The surface covered by this nanobody was mostly helical, with a short loop running through it. It belonged to a double-stranded DNA-binding domain protein from Candidatus Micrarchaeota, and it offered a mixture of greasy, polar and charged side chains.

Here was the target: MSEEEELEQIKKKKLEAKKANEQLKATLRVALEEGAYNRIMNVAVANEELYLTAAKNVLVYYKRTGRKMNEVDLLSLLRAIKEQTETKTTITFHKK

And here was the starting nanobody: EVQLVESGGGLVQAGGSLRLSCVASGINIGTSPMAWYRQPPGNERDWVATIASTSIDYADSVKGRFTVSRDNAKNTLYLQMNSLEPEDTATYYCWDFVRDIWGQGTLVTVSS

Computed backbone of the complex, before any changes:
């Protein structure tokens, strides 16, 4: 693989990742009410794992219901994810 | 051990009613998003309804006939099914969004 091909691959991967991230944000803006969107974007800055898990659940919710998730429902979702993480310590070690 | 256990299924005549229960154990379902799905014989699982902290949503085919509720003191999710039709015949499952777990299902058969 030539140096030019490696550089081109690296640029392509970076562009694809940026597009995927922007697409996720755009989809979340459609799937969430404004207050909830602002909340999950703050989560994205502070805790990527929590953000991605919450985002997955938001998209499933939207796909099924056709309804934007409001901030109260998002906060309840985030709380449930955090509680699962705290109660899964032993299970997490054995699951993979 | 985390489990969801559905019950309340059975044989009912068209126009009748049933109430299904989904009891959670090993977790507190609280206000976490939960859903009901159903799998008609020989078909894929279809979404029936979703309940979140403040929102409840239904598939068009059951809207007005089915009602979801929960009783947090009993850690239980309910599906009240009224005006049942033969097309409602299916195994009904509850699902926890966050934990990605399903119950074993309860069979509802609606006869004409």
């Amino acid at each position: 693989m030539s140096e030019e091909e490696e550089l081109e691959q690296i640029k392509k991967k970076k562009l694809e990742a940026k597009k995927a991230n922007e697409q996720l944000k755009a989809t979340l803006r459609v799937a969430l009410e404004e207050g909830a969107y602002n909340r999950i974007m703050n989560v994205a800055v502070a805790n990527e794992e929590l953000y991605l898990t919450a985002a997955k659940n938001v998209l499933v919710y939207y796909k099924r219901t056709g309804r934007k998730m409001n901030e109260v429902d998002l906060l309840s979702l985030l709380r449930a994810i955090k509680e699962q993480t705290e109660t899964k310590t032993t299970i997490t070690f054995h699951k993979k | 051990e985390v489990q969801l256990v559905e019950s309340g299924g059975g044989l009912v005549q068209a126009g009748g009613s049933l109430r299904l229960s989904c009891v959670a154990s090993g977790i507190n379902i609280g206000t976490s998003p939960m859903a009901w799905y159903r799998q008609p014989p020989g078909n894929e699982r279809d979404w029936v309804a979703t309940i979140a902290s403040t929102s409840i949503d239904y598939a068009d085919s059951v809207k007005g006939r089915f009602t979801v509720s929960r009783d947090n003191a009993k850690n239980t999710l309910y599906l009240q099914m009224n005006s049942l039709e033969p097309e409602d015949t299916a195994t009904y499952y509850c699902w926890d969004f966050v934990r990605d777990i399903w119950g074993q299902g309860t069979l509802v058969t609606v006869s004409s």

Every structure and binding effect we will discuss was predicted by computer, and none was measured at the bench. Each mutant carried one swap in the binder and was compared with the baseline, the best design up to that point. Residues are numbered straight along each chain, without an antibody numbering scheme.

## Mutant 1: T50V

T50V appeared, in the prediction, highly detrimental to binding, and it was dropped. This CDR2 threonine had rested against the target's Y61 and T65, but with valine the binder could not be placed reliably. Valine has nearly the same shape, with a methyl in place of the hydroxyl, so the polarity probably mattered, although no hydrogen bond was seen there.

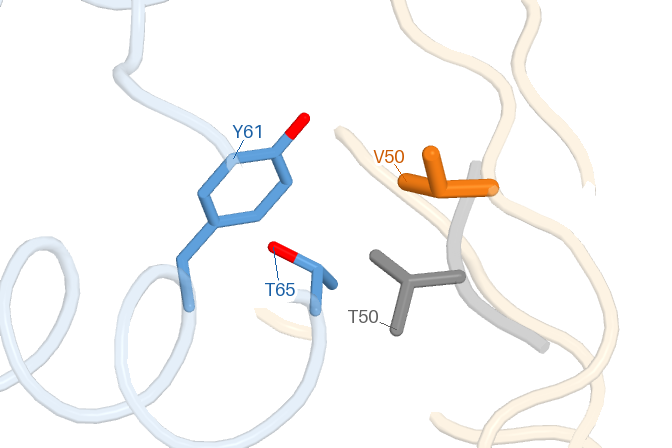
T50V beside target Y61 and T65, with the old side chain in gray, the new one in orange and the target's residues in blue. Here and below, any dashes link polar atoms that lie close in one sampled model; the text follows the consensus of the predictions, so the two can differ.

## Mutant 2: S53Y

With S53Y, predicted binding suffered badly, and the baseline stood. The CDR2 serine had leaned on the target's D73, made a backbone hydrogen bond with it, and bonded to the target's S76 as well. Tyrosine left no trustworthy arrangement to inspect, perhaps because its ring was too large for such close quarters.

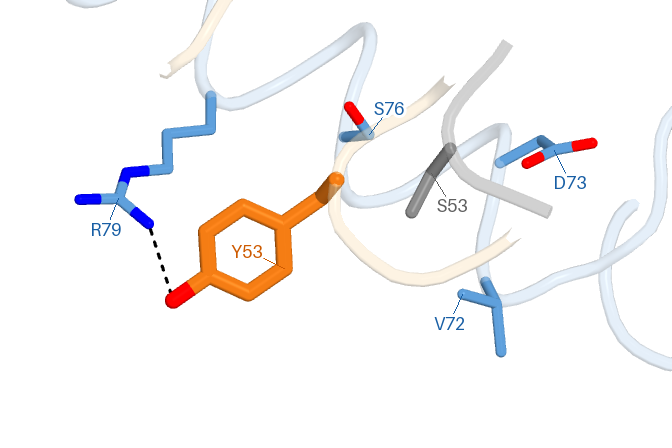
S53Y with target V72, D73, S76 and R79.

## Mutant 3: R99H

Following R99H, the target was expected to be bound far more weakly than by the baseline, so arginine stayed. That CDR3 residue had lain against the target's Q84, while the mutant's position was uncertain. Histidine is shorter and mostly uncharged, so either reach or charge may have been missed.

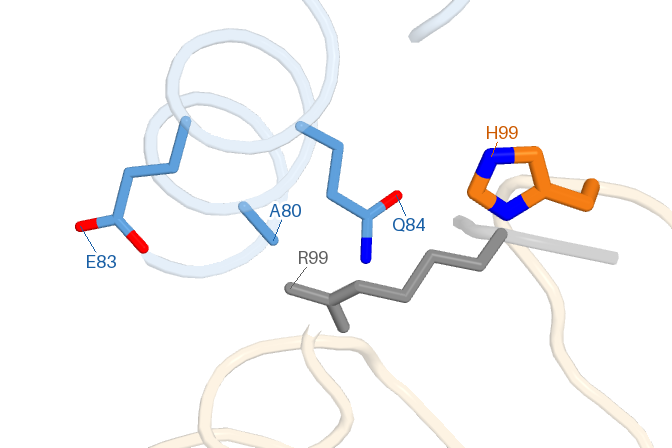
R99H near target A80, E83 and Q84.

## Mutant 4: R99L

The binder with R99L was a much weaker predicted hit than the baseline and was set aside. Leucine can resemble the greasy stem of arginine, yet no dependable complex emerged to show it taking over the contact with target Q84. Greasiness alone seemed insufficient.

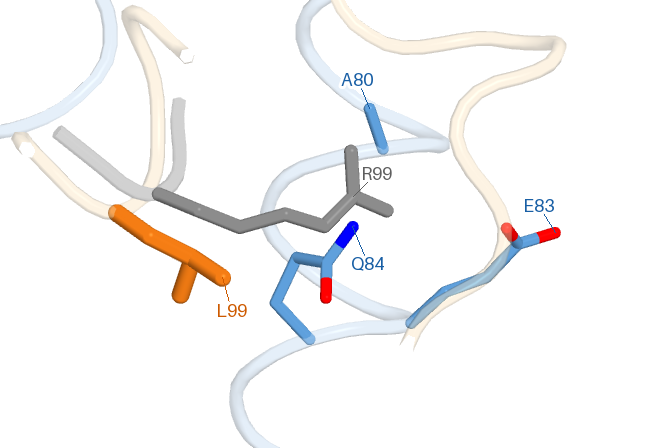
R99L near target A80, E83 and Q84.

## Mutant 5: S32V

S32V looked very damaging to modelled binding and was not kept. This CDR1 serine had only grazed the target's A80, and the valine mutant found no convincing fit. So faint a contact did not explain so large a loss.

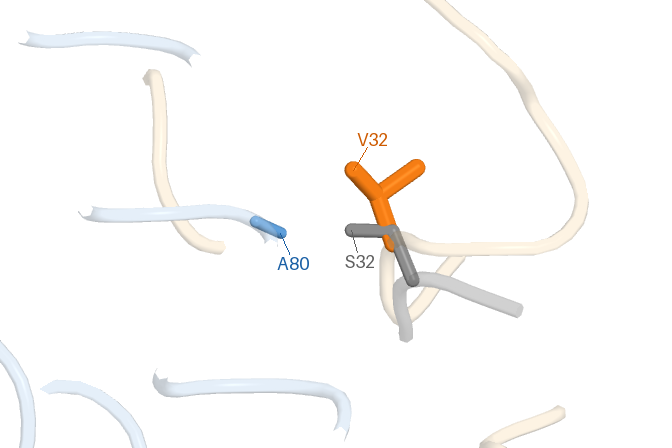
S32V laid onto the earlier design's pose, beside target A80.

## Mutant 6: T54Y

As for T54Y, computed binding fell sharply, leaving the baseline in place. This CDR2 threonine had hydrogen bonded to the target's N70 and D73, added a backbone bond to that same aspartate, and touched the target's V72. The mutant's contacts could not be resolved. Tyrosine also has a hydroxyl, but presumably held it too far out for those partners.

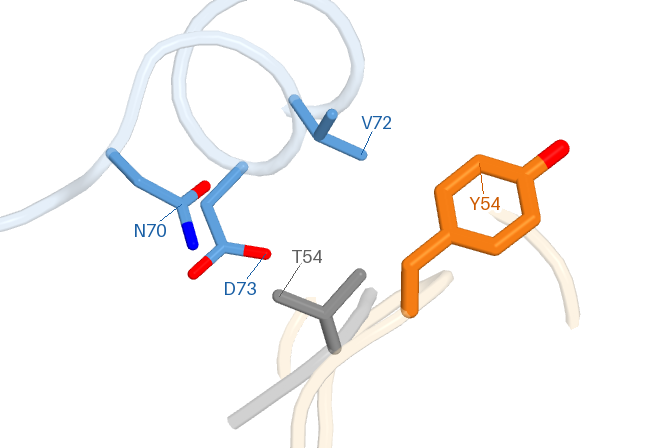
T54Y with target N70, V72 and D73.

## Mutant 7: F97T

After F97T, the target was predicted to be held less well than by the baseline, and phenylalanine remained. Its ring, in CDR3, had packed against the target's V60 and Y61. Threonine gave no reliable binding geometry, and may have been too short to offer anything in exchange for the ring.

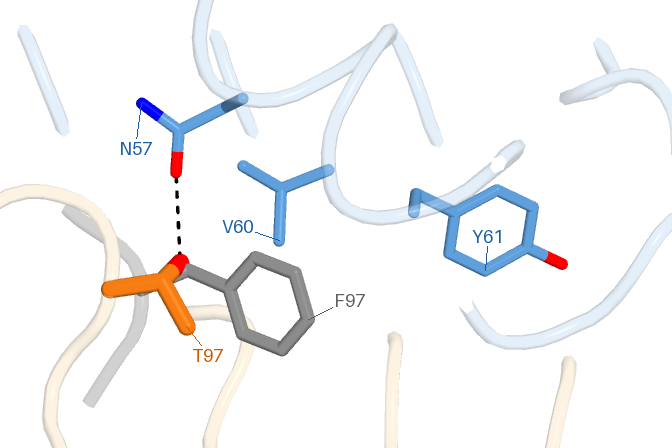
F97T with target N57, V60 and Y61.

## Mutant 8: R99D

The R99D binder came out as a far weaker predicted hit and was discarded. Where arginine had met the target's Q84, there was now no clear placement. Aspartate shortened the side chain and reversed its charge, which may have been unwelcome near the target's E83, though arginine had shown no salt bridge to it.

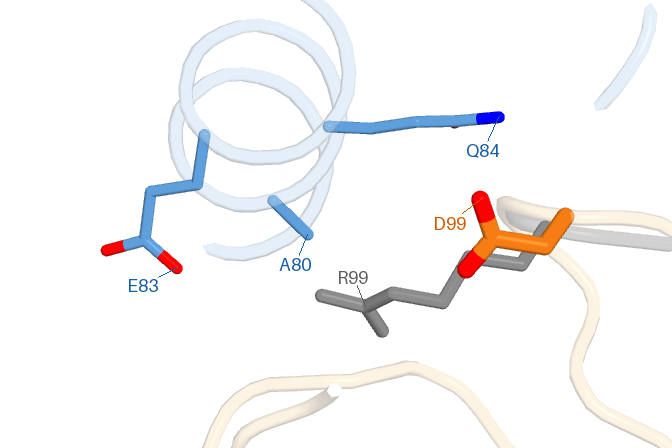
R99D laid onto the earlier design's pose, near target A80, E83 and Q84.

## Mutant 9: T54L

T54L appeared severely harmful to predicted binding, so threonine was retained. Leucine might have suited the target's greasy V72, but its side chain could not replace the hydrogen bonds to target N70 and D73. That remained an inference, since the mutant had no settled position.

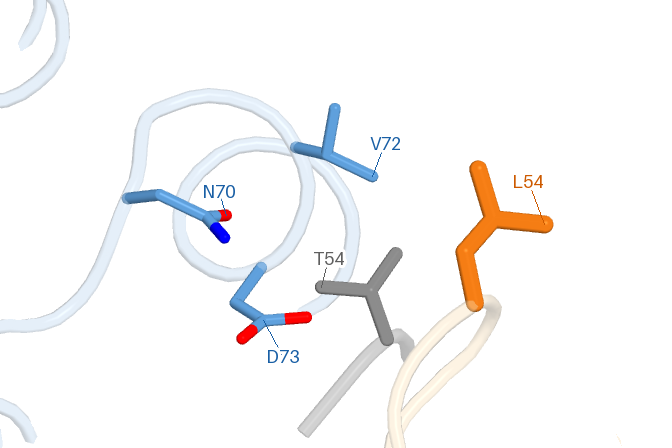
T54L with target N70, V72 and D73.

## Mutant 10: S53P

With S53P, predicted binding improved, and this mutant became the baseline. Proline rested against the target's S76, giving up serine's hydrogen bond there and its contacts with target D73. The binder's T31 also lost its bond to S76. Those losses hardly explained a gain, but proline restricts the backbone and may have steadied CDR2 in a useful shape.

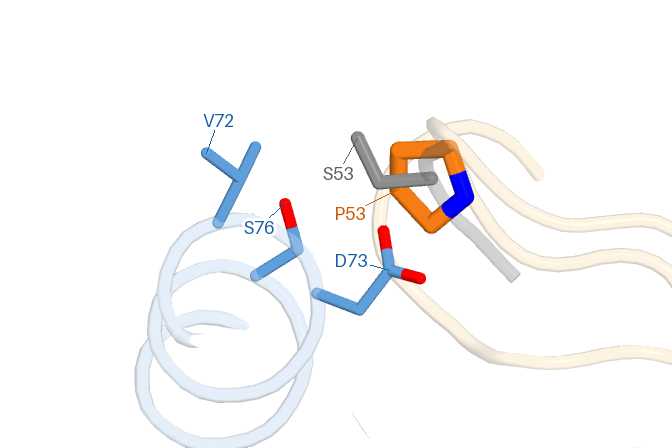
S53P with target V72, D73 and S76.

## Mutant 11: S32D

Following S32D, the target was expected to be bound much less well than by the new baseline, and the swap was dropped. Serine's slight brush with target A80 gave way to an uncertain complex. With both a greasy and a charged replacement faring badly, the loop may simply have needed something small here.

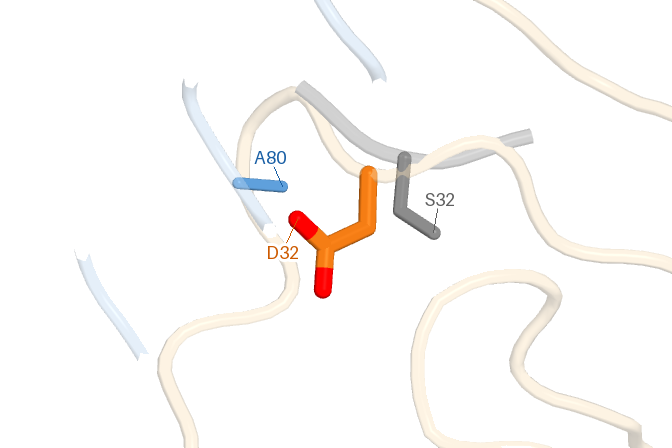
S32D beside target A80.

## Mutant 12: T54D

The binder carrying T54D was a far poorer computed hit than the baseline and went no further. No credible arrangement replaced threonine's bonds to target N70 and D73. Aspartate normally cannot donate a hydrogen bond through its side chain, and its charge probably repelled the target's D73.

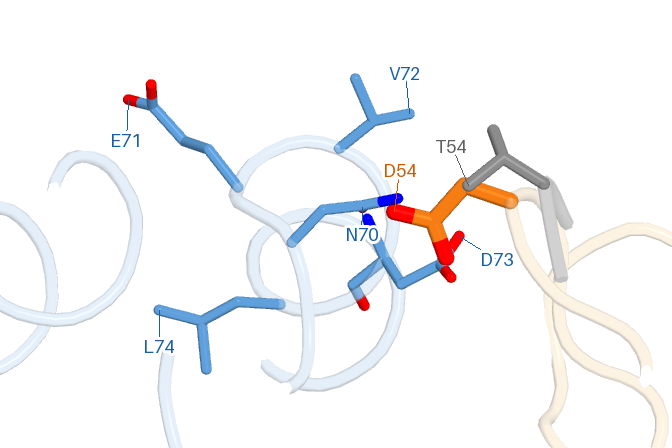
T54D laid onto the earlier design's pose, with target N70, E71, V72, D73 and L74.

## Mutant 13: T54A

T54A appeared strongly detrimental to modelled binding and was rejected. Here we could read the contacts: alanine kept the packing against target V72 and the backbone bond to target D73, but lost the side-chain bonds to N70 and D73.

Elsewhere, the binder's S55 and D57 gained hydrogen bonds to target Y61, and its T31 gained a backbone bond to target S76. Its T50 and S55 stopped touching target T65 and R67, respectively. The new bonds did not compensate, which pointed to the missing hydroxyl.

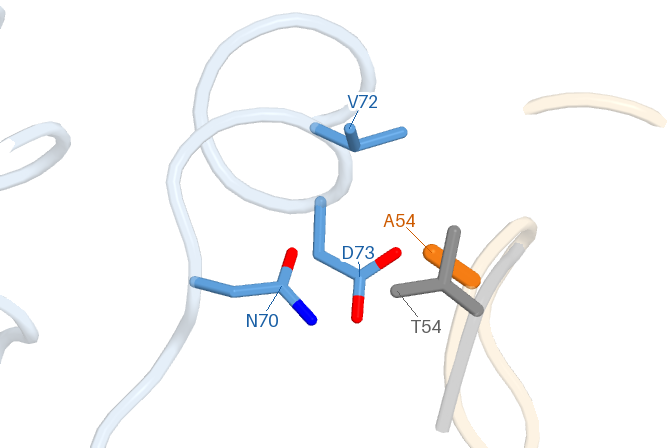
T54A with target N70, V72 and D73.

## Mutant 14: P53N

With P53N, predicted binding was essentially unaffected, so proline stayed. Proline had touched only the target's S76, whereas asparagine met its V72, D73 and S76, with a backbone hydrogen bond to D73 and another bond to S76. The binder's T31 also regained its bond to S76. The richer contacts bought no advantage, perhaps because they only offset the loss of proline's rigidity.

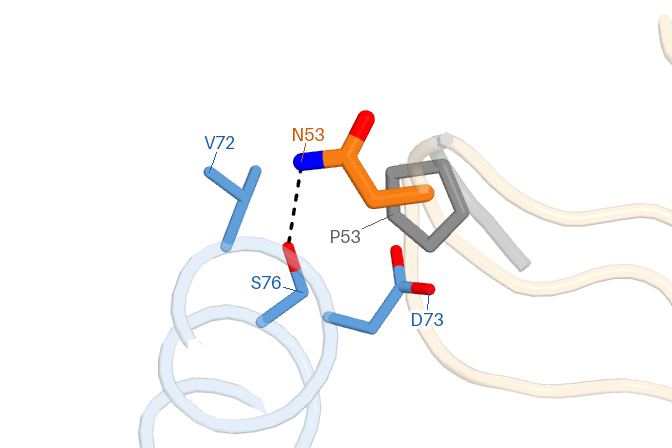
P53N with target V72, D73 and S76.

## Mutant 15: A52L

Following A52L, the target was predicted to be bound better, and leucine joined P53 in the baseline. Alanine, in CDR2, had touched the target's D73, and leucine kept that contact while reaching the target's Y61. The binder's D57 gained a hydrogen bond to Y61 too, although its T50, S55 and W95 lost their packing against target T65, R67 and V60, respectively. Covering the aromatic ring with a larger greasy side chain plausibly outweighed those losses.

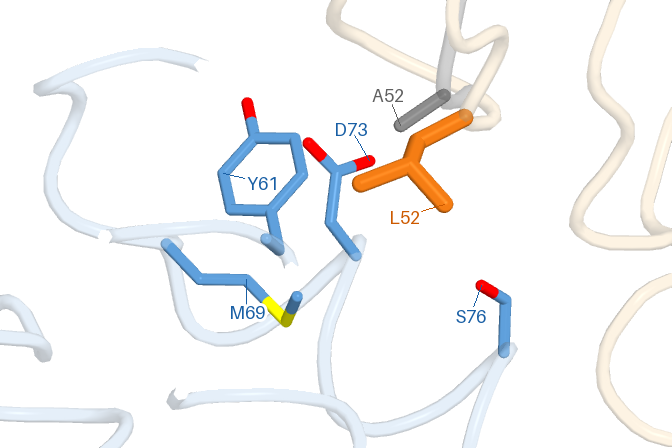
A52L with target Y61, M69, D73 and S76.

## Mutant 16: F97Q

The binder with F97Q was a stronger predicted hit than the baseline and replaced it. By this stage, phenylalanine had only been skimming the target's N57 and L77. Glutamine hydrogen bonded to both the backbone and side chain of target N57, and lay against target V60. The binder's W95 returned to V60 as well, while its T31 gained a backbone bond to target S76 and contact with target R79.

Glutamine seemed to have the reach that threonine lacked, although those two swaps were made on different baselines.

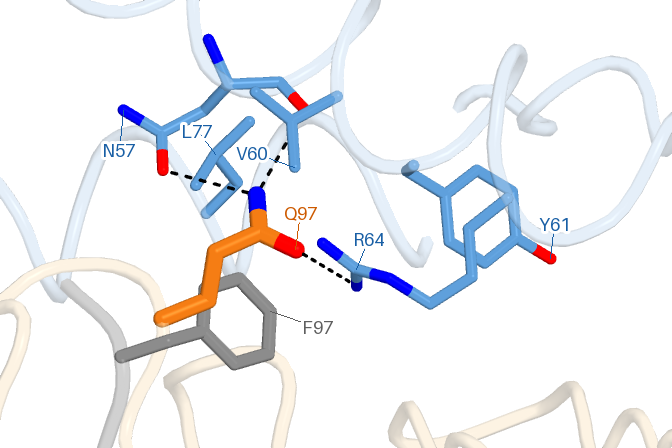
F97Q with target N57, V60, Y61, R64 and L77.

## Mutant 17: T54S

T54S appeared inconsequential for predicted binding, and the baseline kept threonine. Serine preserved the hydrogen bonds to target N70 and D73, including the backbone bond, and the contact with target V72. Set beside alanine, this suggested that a hydroxyl close to the backbone mattered, while threonine's methyl was dispensable.

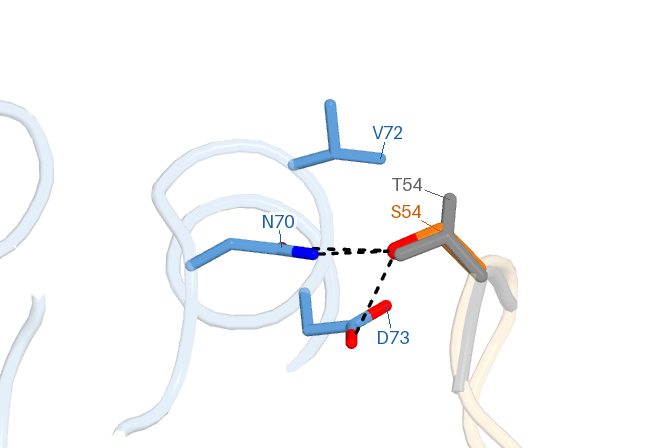
T54S with target N70, V72 and D73.

## What the predictions favored

The best design carried A52L, S53P and F97Q. It was predicted to bind far better than the starting nanobody, with a confidently modelled interface.

Here was its sequence: EVQLVESGGGLVQAGGSLRLSCVASGINIGTSPMAWYRQPPGNERDWVATILPTSIDYADSVKGRFTVSRDNAKNTLYLQMNSLEPEDTATYYCWDQVRDIWGQGTLVTVSS

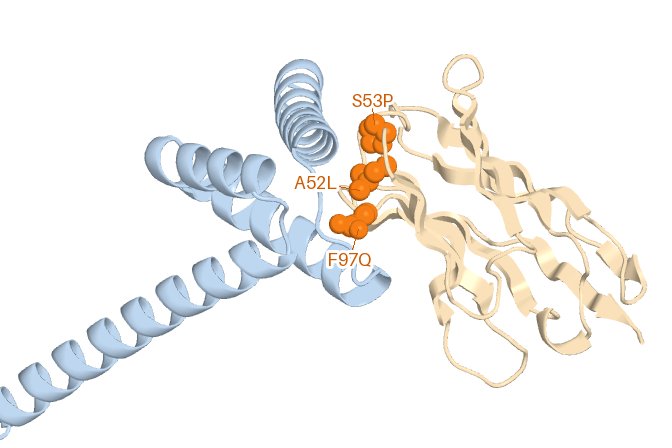
The whole final complex, with the target in pale blue, the binder in pale orange and the side chains changed by A52L, S53P and F97Q as orange spheres.

So what did this target want? In the binder's CDR2, the predictions favored threonine or serine at 54 to bond with target N70 and D73, leucine at 52 to reach target Y61, and proline or asparagine at 53 beside target S76. In CDR3, they favored glutamine at 97, long and polar enough to engage target N57, and arginine at 99 against target Q84.

Other binder residues supported the interface but were never swapped. Framework Y37 and W47 met target R64, D57 formed a salt bridge with target R67, and P33, W95 and V98 covered the target's greasy L77, V60 and I81.

The predictions argued against losing the short hydroxyl side chain at binder position 54, putting tyrosine at 53 or valine at 50, enlarging serine 32, using threonine at 97, or trading arginine 99 for something shorter without its positive charge. They favored the appropriate reach and chemistry at each position over simply adding contacts.